# Editing a minibinder against an Asgard thioredoxin domain-containing protein

The starting design was a 94-residue helical minibinder set against a thioredoxin domain-containing protein from the Asgard group.

Target sequence, possibly one domain of the protein: MIIPLGIMIDFEDIRRRTTNIQEYIDKLPDKDRDIVLEAYEEYSLNKEATNELRDILKDLKVVIFSAPWCGDCKRAMPILLHLEKDYGLDAMVFGEIKTDPLNKNVQWRVPPSPPEINEWGATAIPWFEFFDSDGNKIATLIEKPHVKETLEEEMLYILKNK

Starting binder: QSALARRLAALKARHRPVMDRYLEAYEEFKAEYKANGGDPDDIDEHNRQAALYRERKMGLTEEDQDDLTSVDYSGFDDEQLAEHLERLLERVEQ

Predicted structure:
Amino acid sequence: MIIPLGIMIDFEDIRRRTTNIQEYIDKLPDKDRDIVLEAYEEYSLNKEATNELRDILKDLKVVIFSAPWCGDCKRAMPILLHLEKDYGLDAMVFGEIKTDPLNKNVQWRVPPSPPEINEWGATAIPWFEFFDSDGNKIATLIEKPHVKETLEEEMLYILKNK
Amino acid sequence: QSALARRLAALKARHRPVMDRYLEAYEEFKAEYKANGGDPDDIDEHNRQAALYRERKMGLTEEDQDDLTSVDYSGFDDEQLAEHLERLLERVEQ
């Protein structure tokens, strides 16, 4: 019996505790959902980036820490919904992150925040951890674009430079 | 040492025990939920029942709980934070 490599990620377990992007958006409070869906309808993905992402996304999964109260999360979700629906992004969203923002030492110990957000060293949300299909961590995207103009361009940049 | 800084320090000190009580109630909830045969893998039900436990046992409305744990303070200046904490504590300090 071959014991699997010490893969830290059990996708079956994580998927059980998460939603996809559409489900996350469907569960948002009405005001937040309306904002996200309006932005979704108005947003056009950068085609050069997404043409390259199409093949890359086939073989990876992303775990996302997000919350309805988070402005950067709301800005990311329209883009992620396009990627999910049209490019096959396989996202697993921990969508109920809670915080104790006045106590940096225990910021993420507020339930239902999952232990993974602490174990993986997240310092901000939205937080994206990309994994290959075997469960190996390959890249992290924090919060918003830092190098490129759009989230999909940033995603491509990070994934090509790992 | 401004008056705003002293006001914020006092508000943060009042906030701490409310948050400690919140976290304590969650540990109590987990034990009760498990003892009653609750499925922790039913995340939506687990979270719904946790919020109801806090309403029943701690008197915190859903809005109170959201204002404690679900507000993005990164956009607040000190005055906005002080105003938010004052309104919150008026509702949740019992």

All structures and binding outcomes here came from computational prediction, not measurement.

The binder sat mainly on target loops. Its Lys12, His15, Tyr73 and Leu85 gathered around target Leu102, while its Met19, Leu23 and Tyr26 covered the stretch at target Val110 and Pro111. Binder Thr69 made a backbone hydrogen bond with target Thr99. Salt bridges joined binder Arg16, Asp41, Asp44 and Asp66 to target Asp100, Arg16, Lys27 and Lys98, respectively.

Each variant was made from, and compared with, the best binder so far, called the parent.

## p.His15Asn/p.Tyr26Arg/p.Asp72Ser/p.Leu81Val

Computed against the parent, this variant was strongly negative for binding and could not be placed reliably. Binder His15 had rested on target Leu102, and binder Tyr26 on target Pro111. Exchanging those rings for an amide and a charge may have spoiled the packing, although no edit was tested alone.

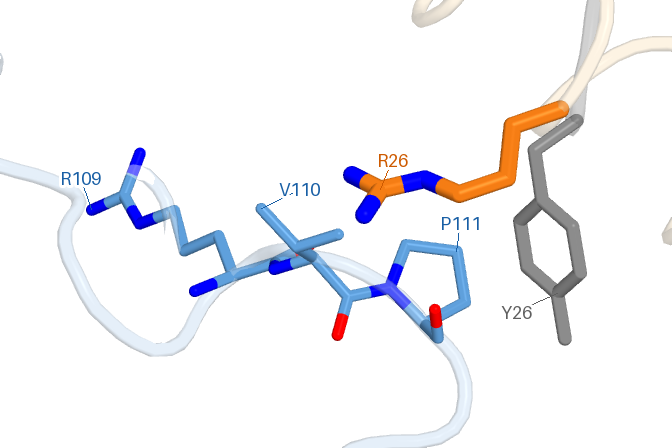
p.Tyr26Arg laid onto the parent's pose near target Arg109, Val110 and Pro111, with the old side chain gray, the new one orange and target residues blue. Here and below, any dashes link polar atoms that lie close in one sampled model; the text follows the consensus of the predictions, so the two can differ.

## p.Tyr73His

With p.Tyr73His in place, predicted binding was weaker than for the parent. Tyrosine had spanned target Pro101 and Leu102, whereas histidine reached only Pro101. Binder Lys12 also lost contact with Leu102. The smaller, more polar ring probably covered this hydrophobic patch less well.

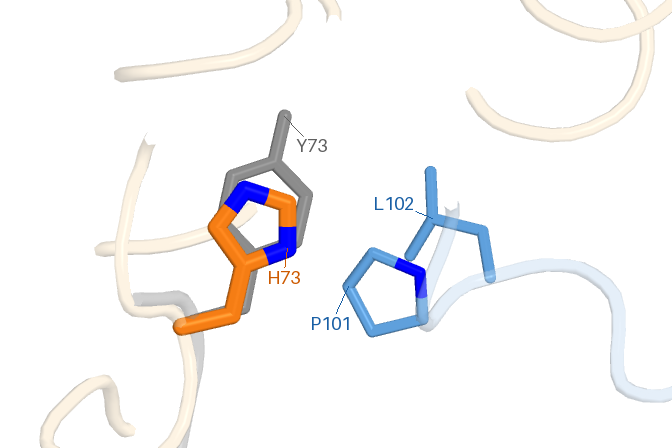
p.Tyr73His beside target Pro101 and Leu102.

## p.Leu52Glu/p.Arg54Met/p.Glu55Met/p.Asp64Leu

This variant was predicted to preserve affinity, and the parent was retained. These positions in binder helices 2 and 3 had no consistent contact with the target before or after, which probably explained their tolerance of changes in charge.

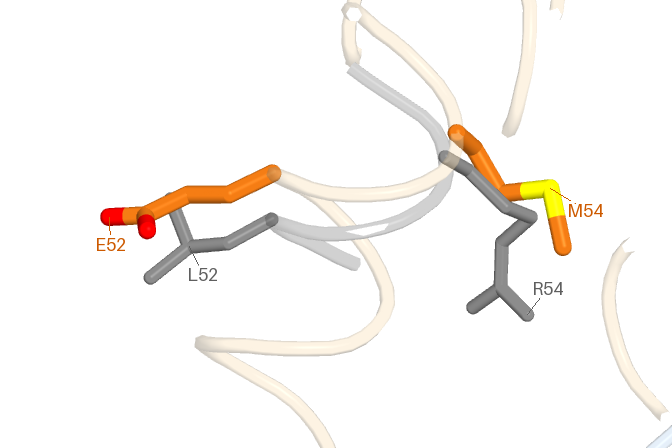
p.Leu52Glu/p.Arg54Met, with no target residue near enough to draw.

## p.His15Asn/p.Leu23Lys/p.Tyr26Val/p.Asp66Ser

The computed effect on binding was strongly negative, and no dependable complex emerged. The edits put a charge where binder Leu23 had met target Val110, shrank the side chains facing target Leu102 and Pro111, and removed the acid paired with target Lys98. Any of these could have contributed.

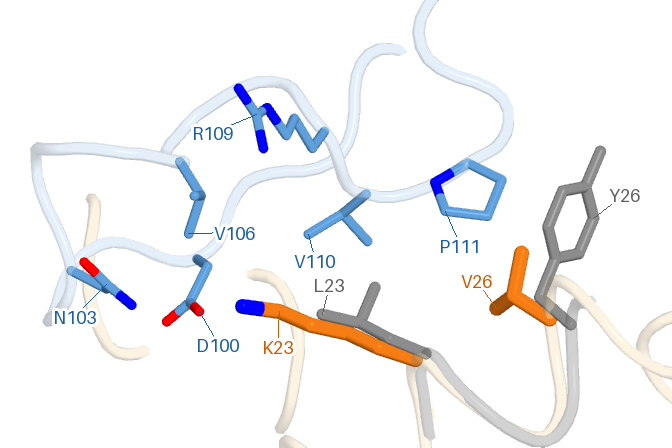
p.Leu23Lys/p.Tyr26Val laid onto the parent's pose, with target Asp100, Asn103, Val106, Arg109, Val110 and Pro111.

## p.Lys12Phe

With p.Lys12Phe, modelled binding was stronger, and this variant became the parent. Both side chains lay against target Leu102 from binder helix 1. Lysine offers a flexible chain ending in a charge, so the broad, nonpolar face of phenylalanine was plausibly a better partner for leucine.

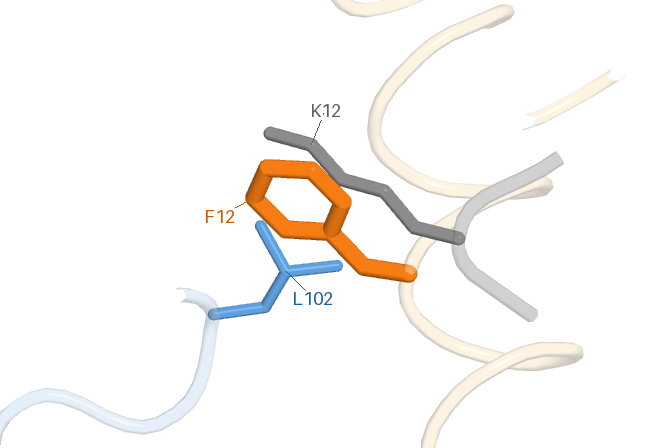
p.Lys12Phe beside target Leu102.

## p.Asp20Asn/p.Leu23Trp/p.Asp72Asn/p.Tyr73Asp

This combination was predicted to lower affinity sharply, leaving the binder's placement uncertain. In the parent, binder Asp20 formed a salt bridge with target Arg109, and binder Leu23 lay against target Arg109 and Val110. Neutralizing the acid, crowding its neighborhood with tryptophan, or putting a charge at binder position 73 beside target Pro101 and Leu102 could each have hurt.

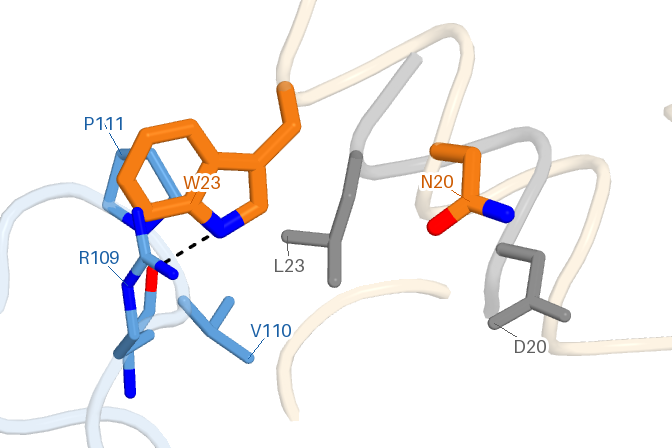
p.Leu23Trp/p.Asp20Asn with target Arg109, Val110 and Pro111.

## p.Asp20Glu

Computed against the parent, p.Asp20Glu was strongly negative for binding. The salt bridge to target Arg109 disappeared and the binder shifted. Its Met19 and Tyr22 moved onto target Leu102 as its His15 came away, and its Leu23 left target Arg109. Glutamate keeps the charge but adds a methylene group, suggesting that this site depended on reach as well as charge.

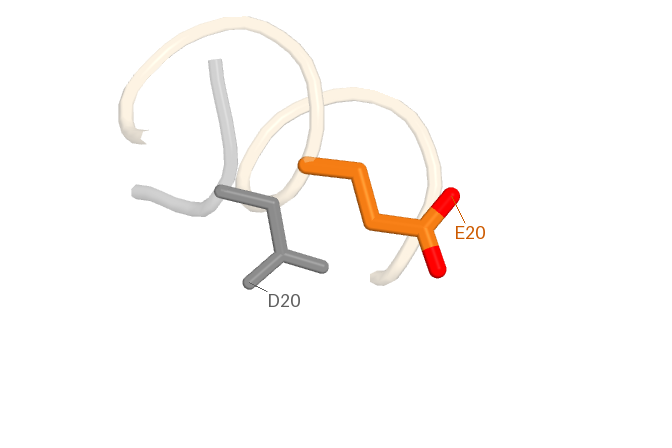
p.Asp20Glu, with the parent laid onto the new pose and no target residue near enough to draw.

## p.Phe12Tyr/p.Asp44Asn/p.Asp72His/p.Leu85Ile

With these edits, predicted binding was far weaker, and no trustworthy arrangement was found. Binder Phe12 and Leu85 had flanked target Leu102, and binder Asp44 had paired with target Lys27. Binder Asp72 had touched target Trp69 and hydrogen-bonded to the backbone of target Gly71. With both packing and polar contacts at stake, the cause remained unresolved.

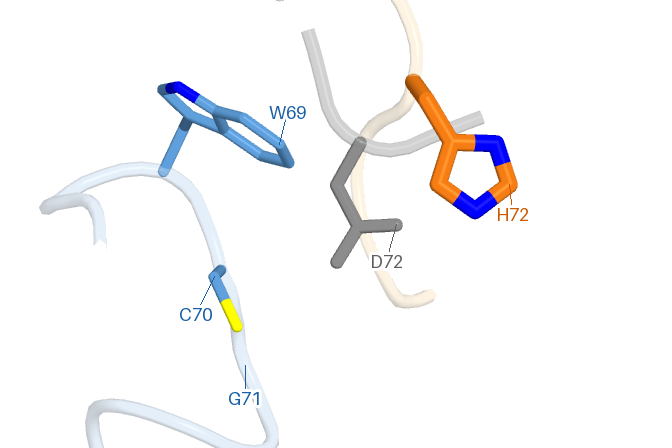
p.Asp72His with target Trp69, Cys70 and Gly71.

## p.Thr69Ser

Variant p.Thr69Ser was predicted to lower affinity greatly. In binder helix 3, serine kept the backbone hydrogen bond to target Thr99 and the contact with target Lys98, but no longer reached target Val110. Binder Asp66 also lost its salt bridge to Lys98. Threonine's extra methyl group apparently supplied packing that steadied this region.

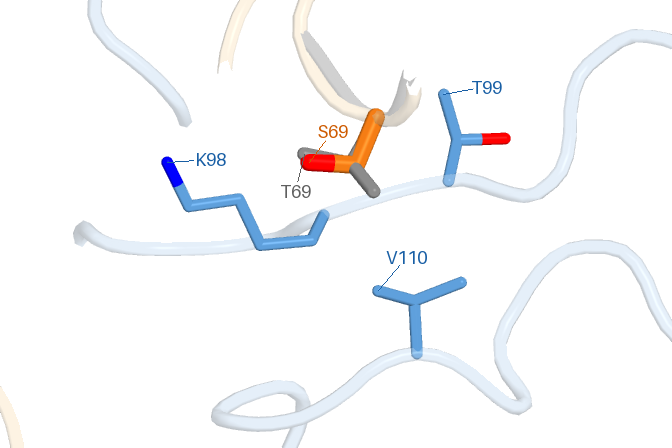
p.Thr69Ser with target Lys98, Thr99 and Val110.

## p.Ser70Gly

The computed outcome of p.Ser70Gly was strongly negative for binding, with no reliable bound position. In a binder loop, Ser70 had leaned on target Trp69 and hydrogen-bonded to target Lys98. Glycine removes the side chain and frees the backbone, so lost contact or a looser loop could have been responsible.

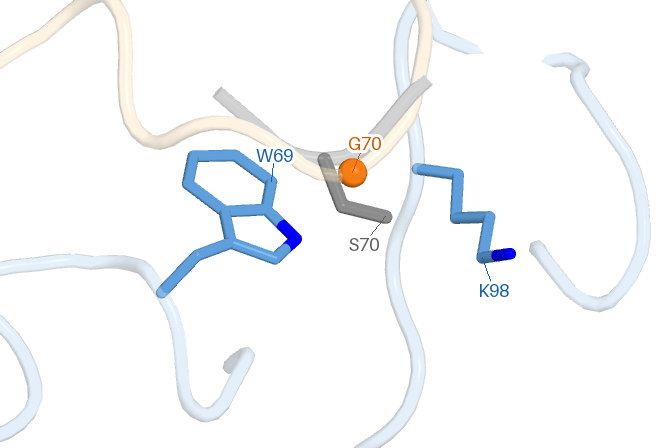
p.Ser70Gly with target Trp69 and Lys98.

## p.Ser70Met

With p.Ser70Met in place, predicted binding was stronger, and the edit joined Phe12 in the parent. Methionine lay against target Trp69 and Lys98, and binder Val71 gained contact with target Pro101. The added nonpolar packing seemingly outweighed the loss of hydrogen bonds from binder Ser70 and Asp72 and of salt bridges from binder Asp44 and Asp66.

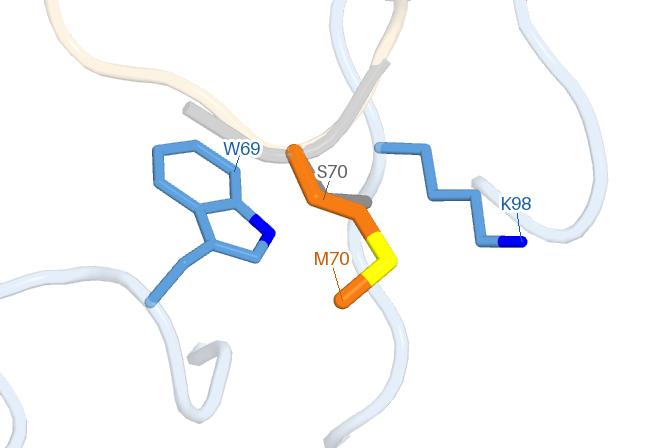
p.Ser70Met with target Trp69 and Lys98.

## p.Arg16Gln

Variant p.Arg16Gln was modelled as affinity-lowering. Binder Arg16, in helix 1, had only grazed target Asn103 in this parent, whereas glutamine hydrogen-bonded to it. Binder Asp41 also gained a salt bridge with the target's own Arg16. These added contacts did not explain the decline.

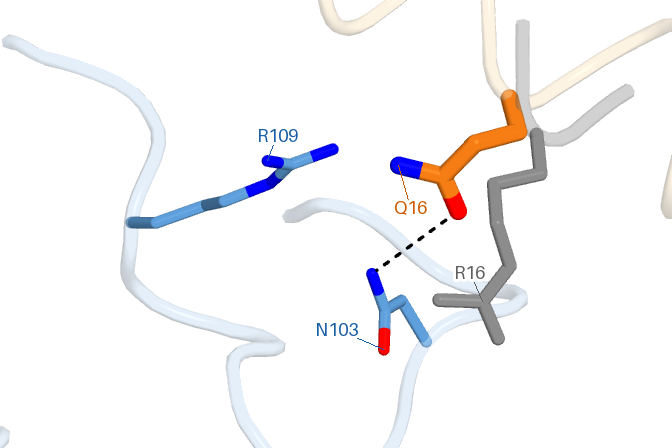
p.Arg16Gln with target Asn103 and Arg109.

## p.Asp20Glu on the Met70 parent

Computed against this newer parent, p.Asp20Glu was again strongly negative for binding. The bridge to target Arg109 vanished, binder Leu23 traded target Arg109 and Val110 for Val106, and binder Val71 left target Pro101. The same result in a second background strengthened the inference that aspartate's shorter reach suited this site.

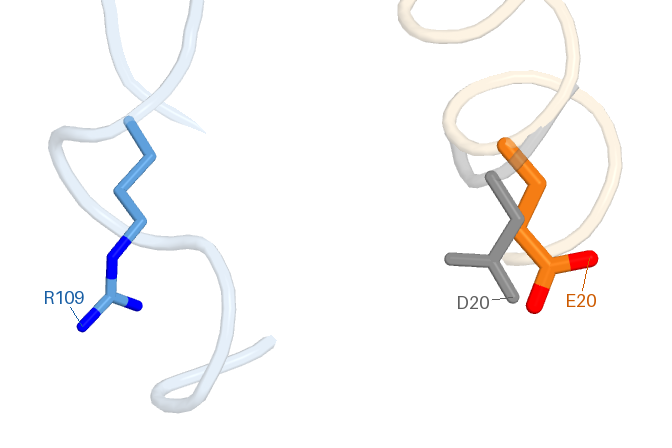
p.Asp20Glu with target Arg109.

## p.His15Phe/p.Arg16Ile/p.Asp20Asn/p.Asp72Pro

With this set in place, expected binding was far weaker, and the complex could not be modelled with confidence. Binder Asn20 lacked the charge that had paired with target Arg109. The larger ring facing target Leu102, the isoleucine beside it or the proline constraining the binder loop may also have mattered.

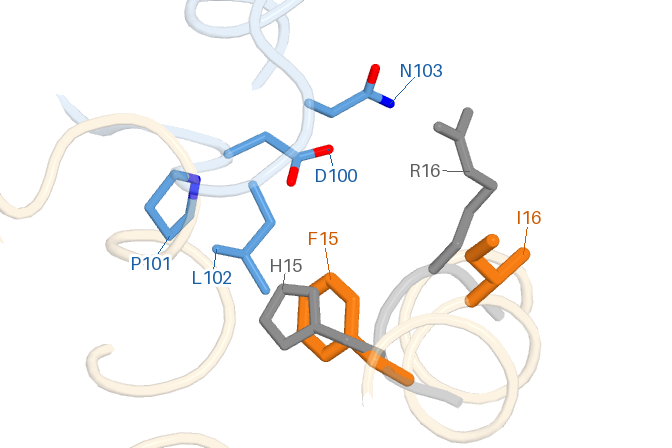
p.His15Phe/p.Arg16Ile laid onto the parent's pose, with target Asp100, Pro101, Leu102 and Asn103.

## p.Pro17Ala/p.Ala51Glu/p.Met70Ser/p.Phe76Trp

This variant was predicted to enhance affinity and became the parent. Restored binder Ser70 regained its hydrogen bond to target Lys98, while binder positions 17, 51 and 76 had no lasting target contact before or after. Binder His15, Asp41 and Ile43 picked up target Pro101, Arg16 and Arg17, respectively, although binder Leu23 left target Val110 and binder Asp72 left target Trp69.

Because serine had earlier fared worse than methionine, the other edits probably helped indirectly. Removing a proline may have steadied helix 1, for example, but no single edit could be credited.

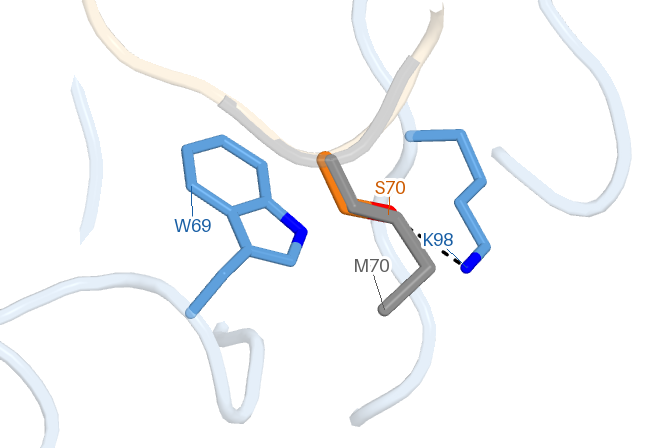
p.Met70Ser with target Trp69 and Lys98.

## p.Arg16Lys/p.Asp20Ser/p.Tyr22Ile/p.Tyr73Arg

The computed result was strongly negative for binding, with no convincing placement. Binder Asp20 had paired with target Arg109, binder Tyr22 had met target Val110, and binder Tyr73 had covered target Pro101 and Leu102. Losing the acid and the rings, while bringing a charge to a hydrophobic patch, offered plausible but inseparable causes.

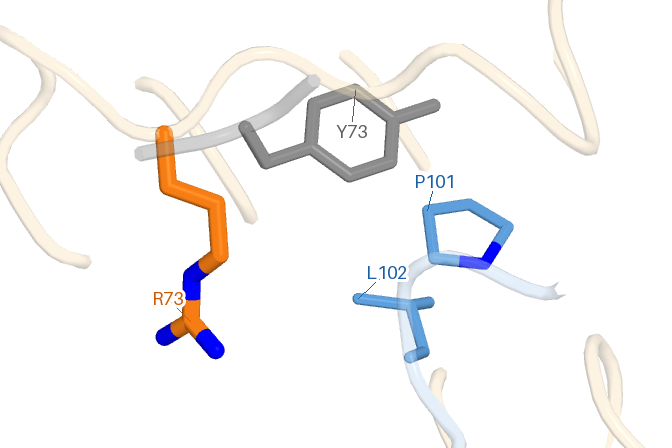
p.Tyr73Arg laid onto the parent's pose, with target Pro101 and Leu102.

## p.Phe12Lys/p.Met19Ile/p.Glu55Met/p.Val71Gly

With these edits, predicted binding was weaker than for the parent. Binder Lys12 and Ile19 still met target Leu102 and Asp100, respectively, and binder position 55 stayed out of steady contact. Binder Gly71 only brushed target Pro101, where valine had packed, and binder Ser70 lost its hydrogen bond to target Lys98. Undoing the favorable Phe12 edit and loosening the loop may both have contributed.

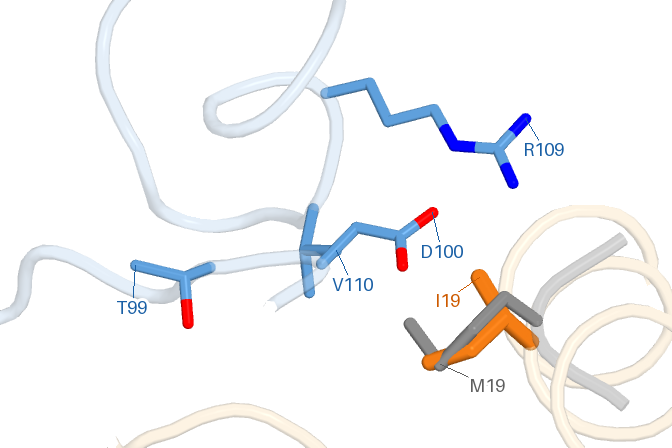
p.Met19Ile with target Thr99, Asp100, Arg109 and Val110.

## The resulting design and what the predictions favored

The best design carried p.Lys12Phe/p.Pro17Ala/p.Ala51Glu/p.Phe76Trp relative to the start. Its predicted binding was far better, and its interface was modelled with confidence.

Final binder: QSALARRLAALFARHRAVMDRYLEAYEEFKAEYKANGGDPDDIDEHNRQAELYRERKMGLTEEDQDDLTSVDYSGWDDEQLAEHLERLLERVEQ

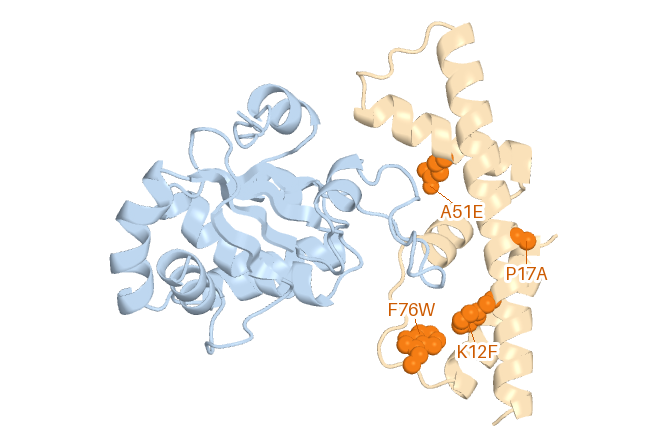
The final complex, with the target pale blue, the binder pale orange and side chains that differ from the start as orange spheres.

The predictions favored broad, largely nonpolar cover for target Pro101 and Leu102. Phenylalanine at binder position 12 and tyrosine at 73 provided it, alongside binder His15, Val71 and Leu85. They also favored aspartate at binder position 20, facing target Arg109, and threonine at binder position 69, reaching target Val110. Binder position 70 needed a side chain against target Trp69 and Lys98: serine served, and methionine did better in the direct comparison.

Binder Tyr22 and Tyr26 covered target Val110 and Pro111, while binder Asp41, Asp44 and Asp66 paired with basic target residues, although none of these was edited alone. The changes to avoid, by these predictions, were lengthening binder Asp20, trimming Thr69, shrinking Tyr73 and placing glycine at position 70. Combinations that neutralized interface acids or put charges against the target's hydrophobic loop residues were also disfavored.